# Mutations in a nanobody designed against VapC

The target was the tRNA(fMet)-specific endonuclease VapC from Sphingomonadaceae.

Target sequence: MADPVYLLDSNICIYVLEGGGSSLRDQIERCTPGEIVISSISYAEVMRGIPALEADKIEKAERFFDFFGVQEFSRAAALCYRDIPFKRGSFDRLIAAHALSLGLVVVTNNEDDFADVPGLKVENWTN

Starting nanobody: EVQLLESGGGLVQAGDSLRLSCAASGRNLLFSPVGWFRQAPGKEREFVAAIRWFSGITYYADSVKGRFTISRDNAKNTVYLQMNSLKPEDTAIYYCAASNKRSDDYYYRPEDYDYWGQGTQVTVSS

Predicted starting complex, target first:
Amino acid sequence: MADPVYLLDSNICIYVLEGGGSSLRDQIERCTPGEIVISSISYAEVMRGIPALEADKIEKAERFFDFFGVQEFSRAAALCYRDIPFKRGSFDRLIAAHALSLGLVVVTNNEDDFADVPGLKVENWTN
Amino acid sequence: EVQLLESGGGLVQAGDSLRLSCAASGRNLLFSPVGWFRQAPGKEREFVAAIRWFSGITYYADSVKGRFTISRDNAKNTVYLQMNSLKPEDTAIYYCAASNKRSDDYYYRPEDYDYWGQGTQVTVSS
Repeated sequence: MADPVYLLDSNICIYVLEGGGSSLRDQIERCTPGEIVISSISYAEVMRGIPALEADKIEKAERFFDFFGVQEFSRAAALCYRDIPFKRGSFDRLIAAHALSLGLVVVTNNEDDFADVPGLKVENWTN
Repeated sequence: EVQLLESGGGLVQAGDSLRLSCAASGRNLLFSPVGWFRQAPGKEREFVAAIRWFSGITYYADSVKGRFTISRDNAKNTVYLQMNSLKPEDTAIYYCAASNKRSDDYYYRPEDYDYWGQGTQVTVSS
């Protein structure tokens, strides 16, 4: 298994689960197993959005998360959160803190969501 | 570029089991269908089984349903074909194949697949 490099944001996870574009899938498939990880914050966000009766969608999402591995949101990640500019109602702040704590690059479909976070490396794989 | 390497073929007796492996490299094939085909002497290459792991879809030719199982090991980027209750008519060269297509369609035809392994011989004696 390779060391982690990339952390997918919640919107990327949702985009993949809904049949996201060939560029995103191509980039994911080129990564070595272990290079891509996902925050437990994104797991929570995505799973909350799937109706309980949609068993096939739930199973698909669980396969997705099991394949990459869900990273626990640690005390160290929580401490990084204090240094991130406040934005009401946004889980993006916690995801950014998680990436900073692990030294990972955030993969997103909208760089502007993270542009105000000092020191955060961001890539857009949907262009 | 995807490279596919089959292994696990051999000579067995009717009723025996074999497990074929298809190790993939170059891409992790998370979203792409991976299938097994076989070709007996004097016959056209025919569909055996396919897996679309991300979608949770597997499908099988009628002649192998209940006897063969396709599966995937994510950590090894390897697709398996477990072949139980083998019969002499299962004798063939078995090929692993992968597709670059995006749709959730079923891929039964060889022309639906873009990458192919070299094949592994399975021989079932009576």

The site was largely helical, with hydrophobic target residues (Val16, Leu17, Ile28, Phe64, Phe67, Phe68) alongside charged ones (Arg25, Asp26, Glu29, Arg30, Lys60, Arg63). Numbering runs sequentially along each chain, without an antibody scheme.

All structures and binding outcomes here were computed; none was measured. Each mutant was made from, and compared with, the incumbent, the best design up to that point. Mutated residues always belong to the nanobody, and their contact partners to the target.

## 1. Positions 28, 30 and 31

This CDR1 mutant had lysine in place of Asn28, asparagine in place of Leu30 and glutamine in place of Phe31. Asn28 had hydrogen-bonded to the target backbone at Ile28, Glu29 and Cys31. Leu30 had rested on Phe67 and Phe68, and Phe31 on Val16, Arg25, Ile28 and Glu29.

The set was predicted to weaken binding greatly and gave no reliable pose. Polar side chains probably covered the hydrophobic patch poorly.

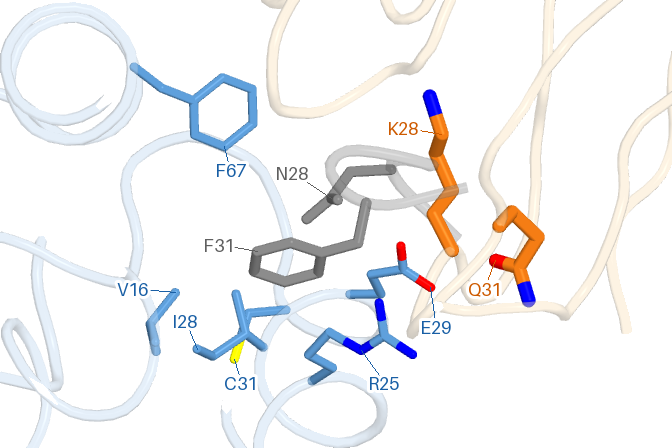
Gln31 and Lys28 on the incumbent's pose near target Val16, Ile28 and Glu29, with old side chains gray, new ones orange and target residues blue. Here and below, any dashes link polar atoms that lie close in one sampled model; the text goes by what most predictions agree on, which may be fewer bonds.

## 2. Positions 54, 99 and 102

The mutations were isoleucine in place of Phe54 (CDR2), alanine in place of Ser99 and tyrosine in place of Arg102 (both CDR3). Phe54 had lain against Val16, Leu17, Lys60 and Phe64, Arg102 had touched Ser22, and Ser99 had no steady partner.

Together they were computed to be unfavorable, and placement became uncertain. Isoleucine, branched near the backbone, may have fitted the ring's space badly.

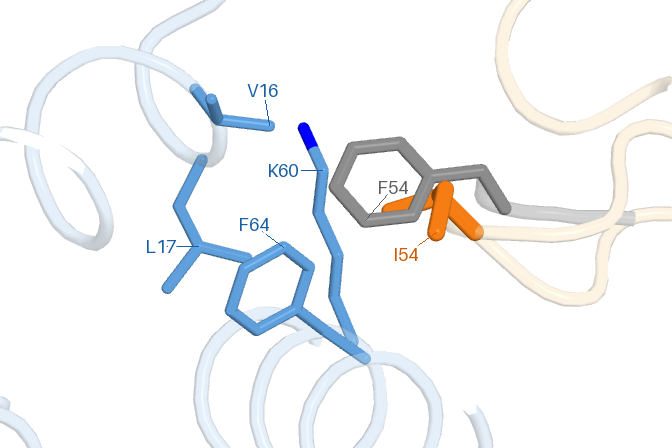
Isoleucine in place of Phe54, beside target Val16, Leu17, Lys60 and Phe64.

## 3. Positions 30, 54 and 102

This mutant carried tryptophan in place of Leu30, leucine in place of Phe54 and tyrosine in place of Arg102. The old residues had touched Phe67 and Phe68, the patch around Phe64, and Ser22, respectively.

The combination was predicted to strengthen binding and became the incumbent. Trp30 kept leucine's partners and also reached target Ile28, Glu29 and Pro33, suggesting that the broad indole covered more hydrophobic surface. Leu54 lay on Phe64 and Phe67, and Tyr102 on Arg25. The nanobody's Trp53 moved from Arg63 and Phe67 onto Phe54's former patch, while Asn28 lost contact with Ile28 and Phe67. No mutation could be credited alone.

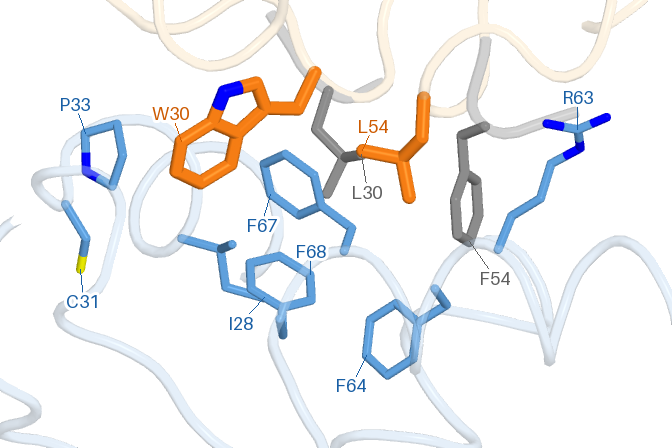
Trp30 and Leu54 with target Ile28, Pro33, Phe64, Phe67 and Phe68.

## 4. Positions 53, 102 and 112

Here the nanobody had valine in place of Trp53, phenylalanine in place of Tyr102 and glutamate in place of Asp112. Trp53 had covered Val16, Leu17, Lys60 and Phe64 and hydrogen-bonded to the Lys60 backbone. Tyr102 had touched Arg25; Asp112 had no steady contact.

These changes were predicted to be very harmful, leaving no dependable pose. Valine was probably too small for the patch and could not reproduce the indole's hydrogen bond.

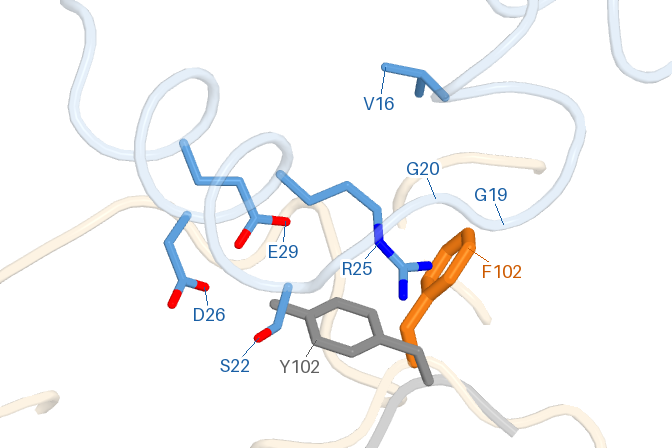
Phe102 on the incumbent's pose near target Gly19, Ser22 and Arg25.

## 5. Positions 29, 54 and 102

The mutant combined histidine in place of Leu29, tyrosine in place of Leu54 and phenylalanine in place of Tyr102. Leu29 had only grazed Glu29, Leu54 had packed against Phe64 and Phe67, and Tyr102 against Arg25.

The result was computed to be strongly unfavorable, with no settled complex. Tyr54 may have crowded its neighbor Trp53.

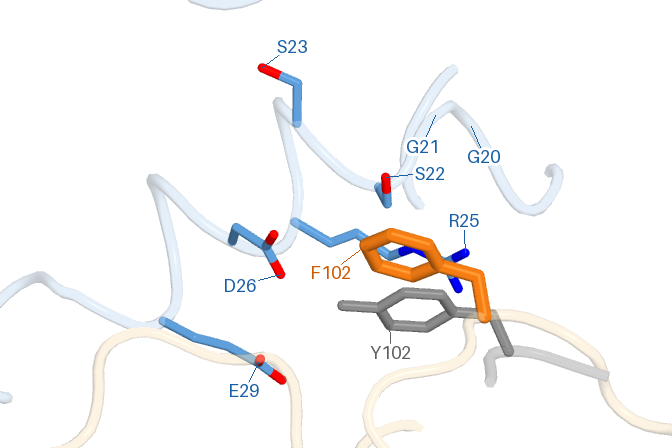
Phe102 laid onto the incumbent's pose beside target Ser22, Arg25 and Asp26.

## 6. Positions 27, 53 and 55

The mutations put aspartate in place of Arg27, tyrosine in place of Trp53 and tyrosine in place of Ser55. Arg27 had formed salt bridges with Asp26 and Glu29, Trp53 had covered the Phe64 patch, and Ser55 had brushed Arg63.

Binding was predicted to weaken sharply, and docking became unreliable. Aspartate facing acidic residues would likely turn attraction into repulsion.

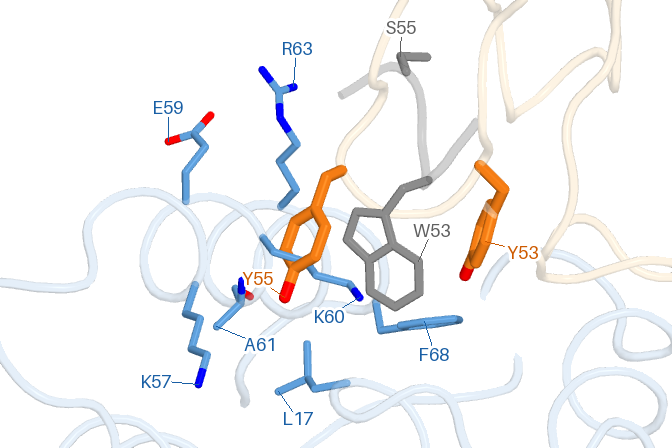
Tyr53 and Tyr55 on the incumbent's pose near target Leu17, Lys60 and Arg63.

## 7. Positions 29, 56 and 102

This mutant had isoleucine in place of Leu29, glutamate in place of Gly56 and arginine in place of Tyr102. Leu29 and Gly56 had made marginal contact with Glu29 and Arg63, respectively, and Tyr102 had rested on Arg25.

The trio was predicted to be highly harmful and yielded no trustworthy pose. Losing glycine may have strained CDR2, or Arg102 may have been repelled by Arg25, although the starting design had accommodated it.

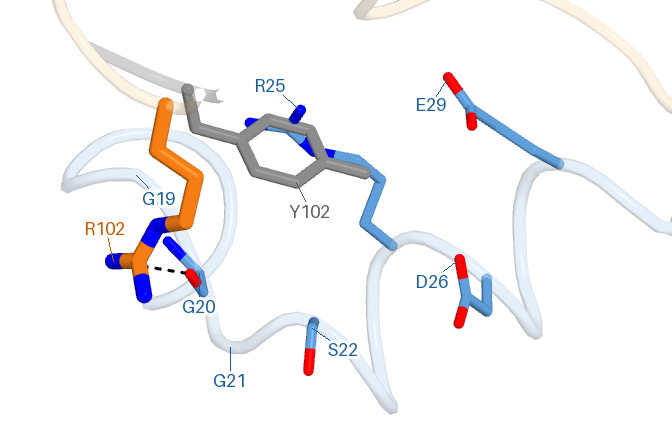
Arginine in place of Tyr102, near target Ser22, Arg25 and Asp26.

## 8. Positions 27, 29 and 31

CDR1 received lysine in place of Arg27, glutamine in place of Leu29 and asparagine in place of Phe31. Arg27 had paired with Asp26 and Glu29, Leu29 had skimmed Glu29, and Phe31 had packed among Val16, Ile28, Phe68 and their neighbors.

The mutant was computed to be very unfavorable and could not be placed reliably. Since lysine preserved the charge, losing the phenyl ring seemed the likelier cause.

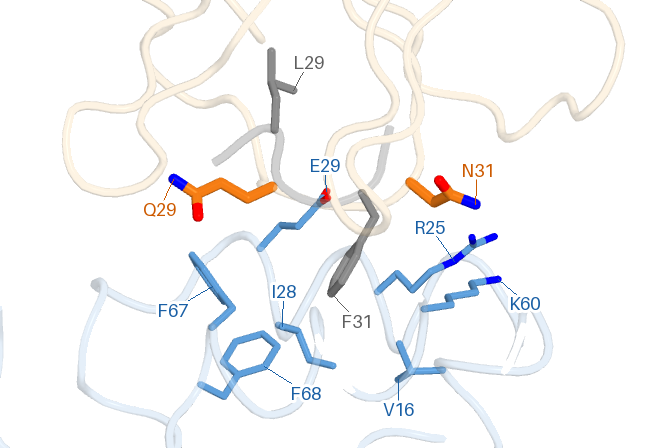
Asn31 and Gln29 on the incumbent's pose near target Val16, Ile28 and Glu29.

## 9. Positions 28, 54 and 55

The changes were isoleucine in place of Asn28, isoleucine in place of Leu54 and glutamate in place of Ser55. Asn28 had bonded to the backbone of Glu29 and Cys31, Leu54 had touched Phe64 and Phe67, and Ser55 had grazed Arg63.

They were predicted to weaken binding severely, and no clear pose emerged. Isoleucine lacks asparagine's hydrogen-bonding amide, and its shape may again have suited position 54 poorly.

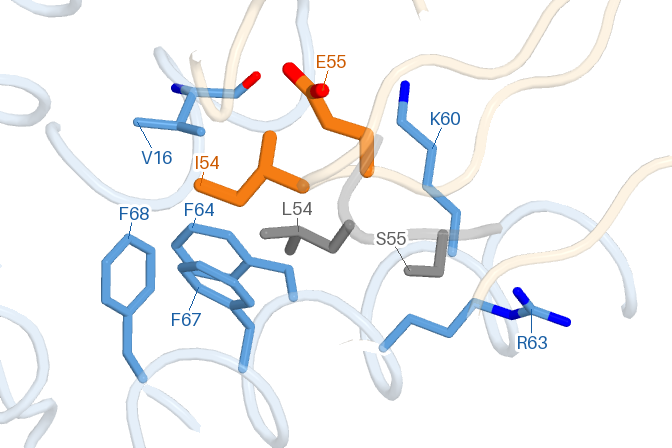
Ile54 and Glu55 beside target Arg63, Phe64 and Phe67.

## 10. Positions 29, 30 and 31

This mutant had asparagine in place of Leu29, tyrosine in place of Trp30 and lysine in place of Phe31. Leu29 had hardly met the target, whereas both rings had packed against Ile28, Glu29 and Phe68.

The outcome was computed to be strongly unfavorable, without a credible pose. Lys31 would have put a charge against hydrophobic surface and near target Arg25, a plausible cause.

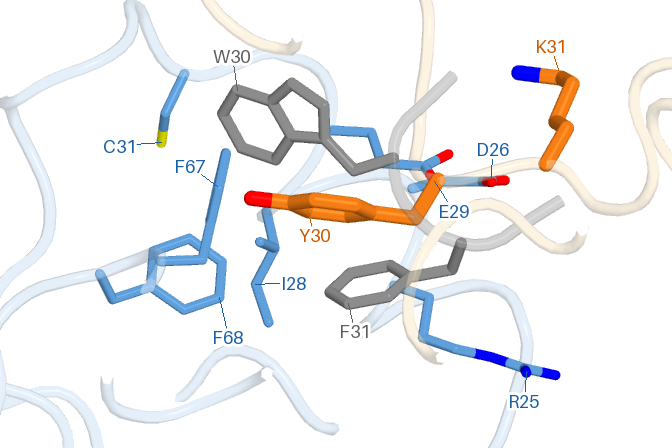
Tyr30 and Lys31 on the incumbent's pose near target Arg25, Ile28 and Phe68.

## 11. Positions 28, 31 and 102

The mutations were proline in place of Asn28, histidine in place of Phe31 and proline in place of Tyr102. Asn28 had bonded to the target backbone, Phe31 had sat against Val16 and Ile28, and Tyr102 against Arg25.

This set was predicted to be very harmful, and its placement was unresolved. Proline cannot donate hydrogen bonds, and histidine, though aromatic, was perhaps too polar for position 31.

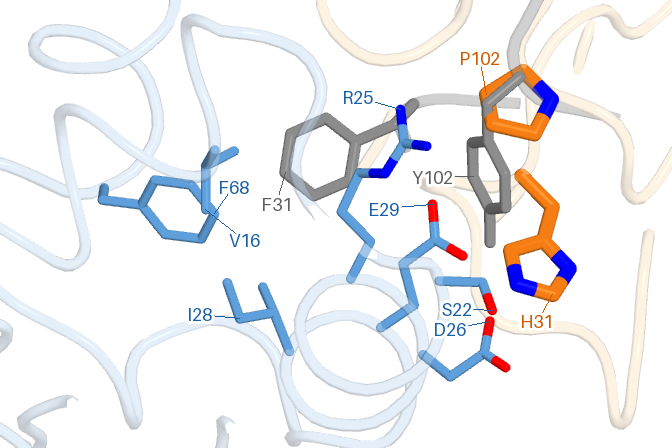
His31 and Pro102 on the incumbent's pose near target Val16, Arg25 and Ile28.

## 12. Positions 30, 54 and 102

Here there was isoleucine in place of Trp30, glutamate in place of Leu54 and glutamate in place of Tyr102. Trp30 and Leu54 had shared the target's Phe67, and Tyr102 had touched Arg25.

Binding was predicted to weaken greatly, with no convincing pose. A smaller residue at 30 and a carboxylate at 54 probably left the target's phenylalanines poorly covered.

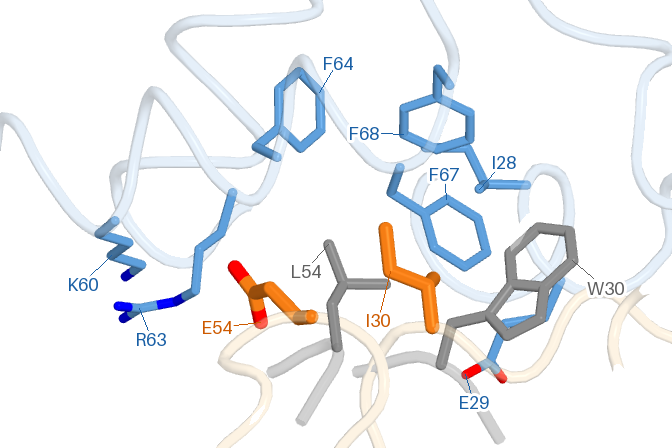
Ile30 and Glu54 with target Ile28, Phe64, Phe67 and Phe68.

## 13. Positions 29, 32 and 56

The mutant carried phenylalanine in place of Leu29, threonine in place of Ser32 and leucine in place of Gly56. Leu29 and Ser32 had only brushed Glu29, and Gly56 had brushed Arg63.

The combination was computed to be highly unfavorable and produced no reliable complex. Such faint contacts did not explain the loss; the loops' own shapes may have changed.

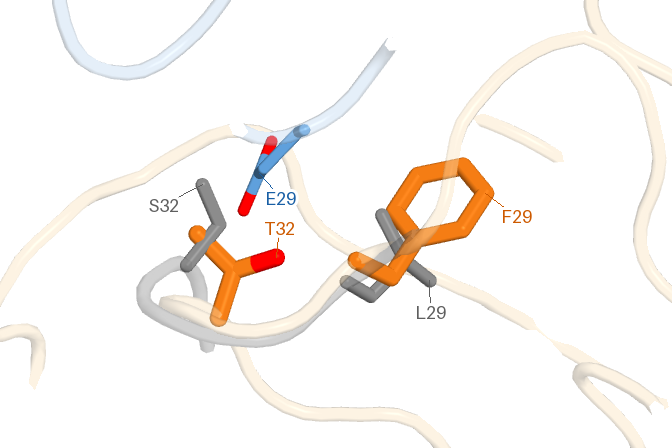
Thr32 and Phe29 near target Glu29.

## 14. Positions 32, 33 and 100

This mutant had histidine in place of Ser32, leucine in place of the nanobody's Pro33 and glycine in place of Asn100. Ser32 had grazed Glu29, and the others had no steady partner.

The set was predicted to strengthen binding greatly and became the incumbent. His32 hydrogen-bonded to Glu29, as Ser32 had in the starting design. Leu33 made no steady contact, and Gly100 only skimmed Arg25. Elsewhere, Trp30 reached target Cys31, Ser55 packed against Arg63, and Trp53 returned to Phe67. Histidine's longer reach and more flexible loops may have improved the seating, but the contributions were not separated.

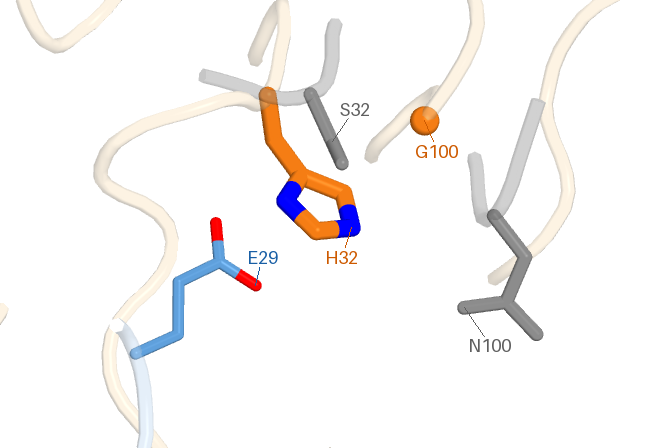
His32 and Gly100, shown with target Glu29.

## 15. Positions 28, 29 and 100

The mutations were proline in place of Asn28, aspartate in place of Leu29 and aspartate in place of Gly100. Asn28 had bonded to the backbone of Glu29 and Cys31, while Leu29 and Gly100 had lightly touched Glu29 and Arg25, respectively.

The mutant was predicted to be very harmful and lacked a dependable pose. Proline likely broke the backbone pairing, and Asp29 may have repelled target Glu29.

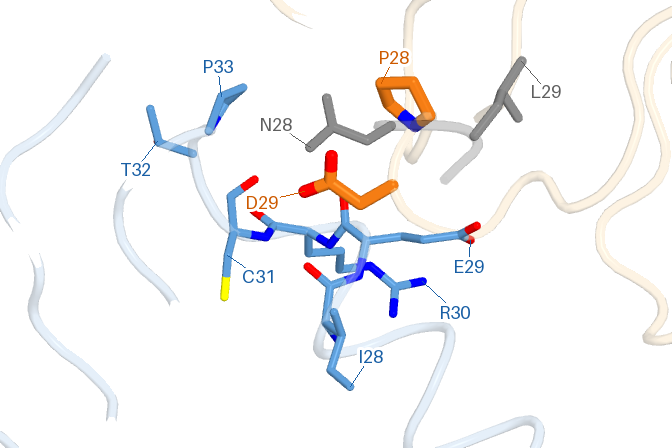
Pro28 and Asp29 on the incumbent's pose near target Glu29, Arg30 and Cys31.

## The final design and what the target favors

Mutant 14 was the best overall, with a confidently modelled interface and much stronger predicted binding than the start. It carried Trp30, Leu54 and Tyr102 from mutant 3, plus His32, Leu33 and Gly100.

Final nanobody: EVQLLESGGGLVQAGDSLRLSCAASGRNLWFHLVGWFRQAPGKEREFVAAIRWLSGITYYADSVKGRFTISRDNAKNTVYLQMNSLKPEDTAIYYCAASGKYSDDYYYRPEDYDYWGQGTQVTVSS

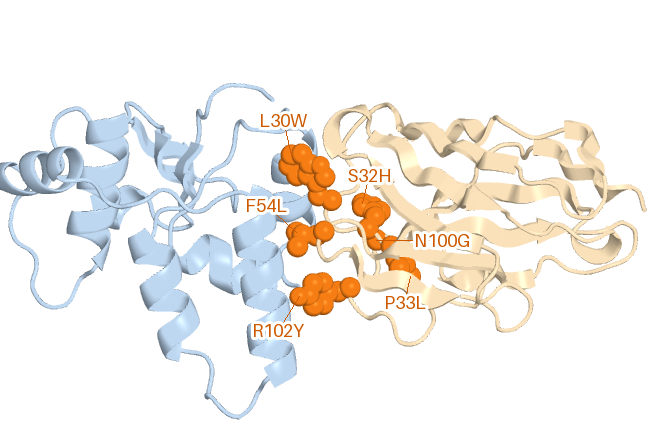
The whole final complex, with the target pale blue, the nanobody pale orange and side chains that differ from the start as orange spheres.

Because mutations came in groups, preferences at single positions remained inferences. The predictions favored a CDR1 organized around target Glu29: arginine at 27 for salt bridges, asparagine at 28 for backbone hydrogen bonds, and histidine at 32 as a further hydrogen-bond partner. They also favored large hydrophobic rings, Trp30 and Phe31, over the target's Val16, Ile28, Phe67 and Phe68. In CDR2, Trp53 and Leu54 covered the target's phenylalanines, while Ser55 met Arg63. CDR3 contributed little direct contact, with Tyr102 ending against Gly19.

The predictions disfavored mutants with an acid at 27, proline or isoleucine at 28, polar residues at 31, smaller residues at 53, or isoleucine, tyrosine or glutamate at 54. Faint contact did not mean freedom to mutate, since every mutant that replaced Leu29 or Gly56 was computed to be strongly unfavorable.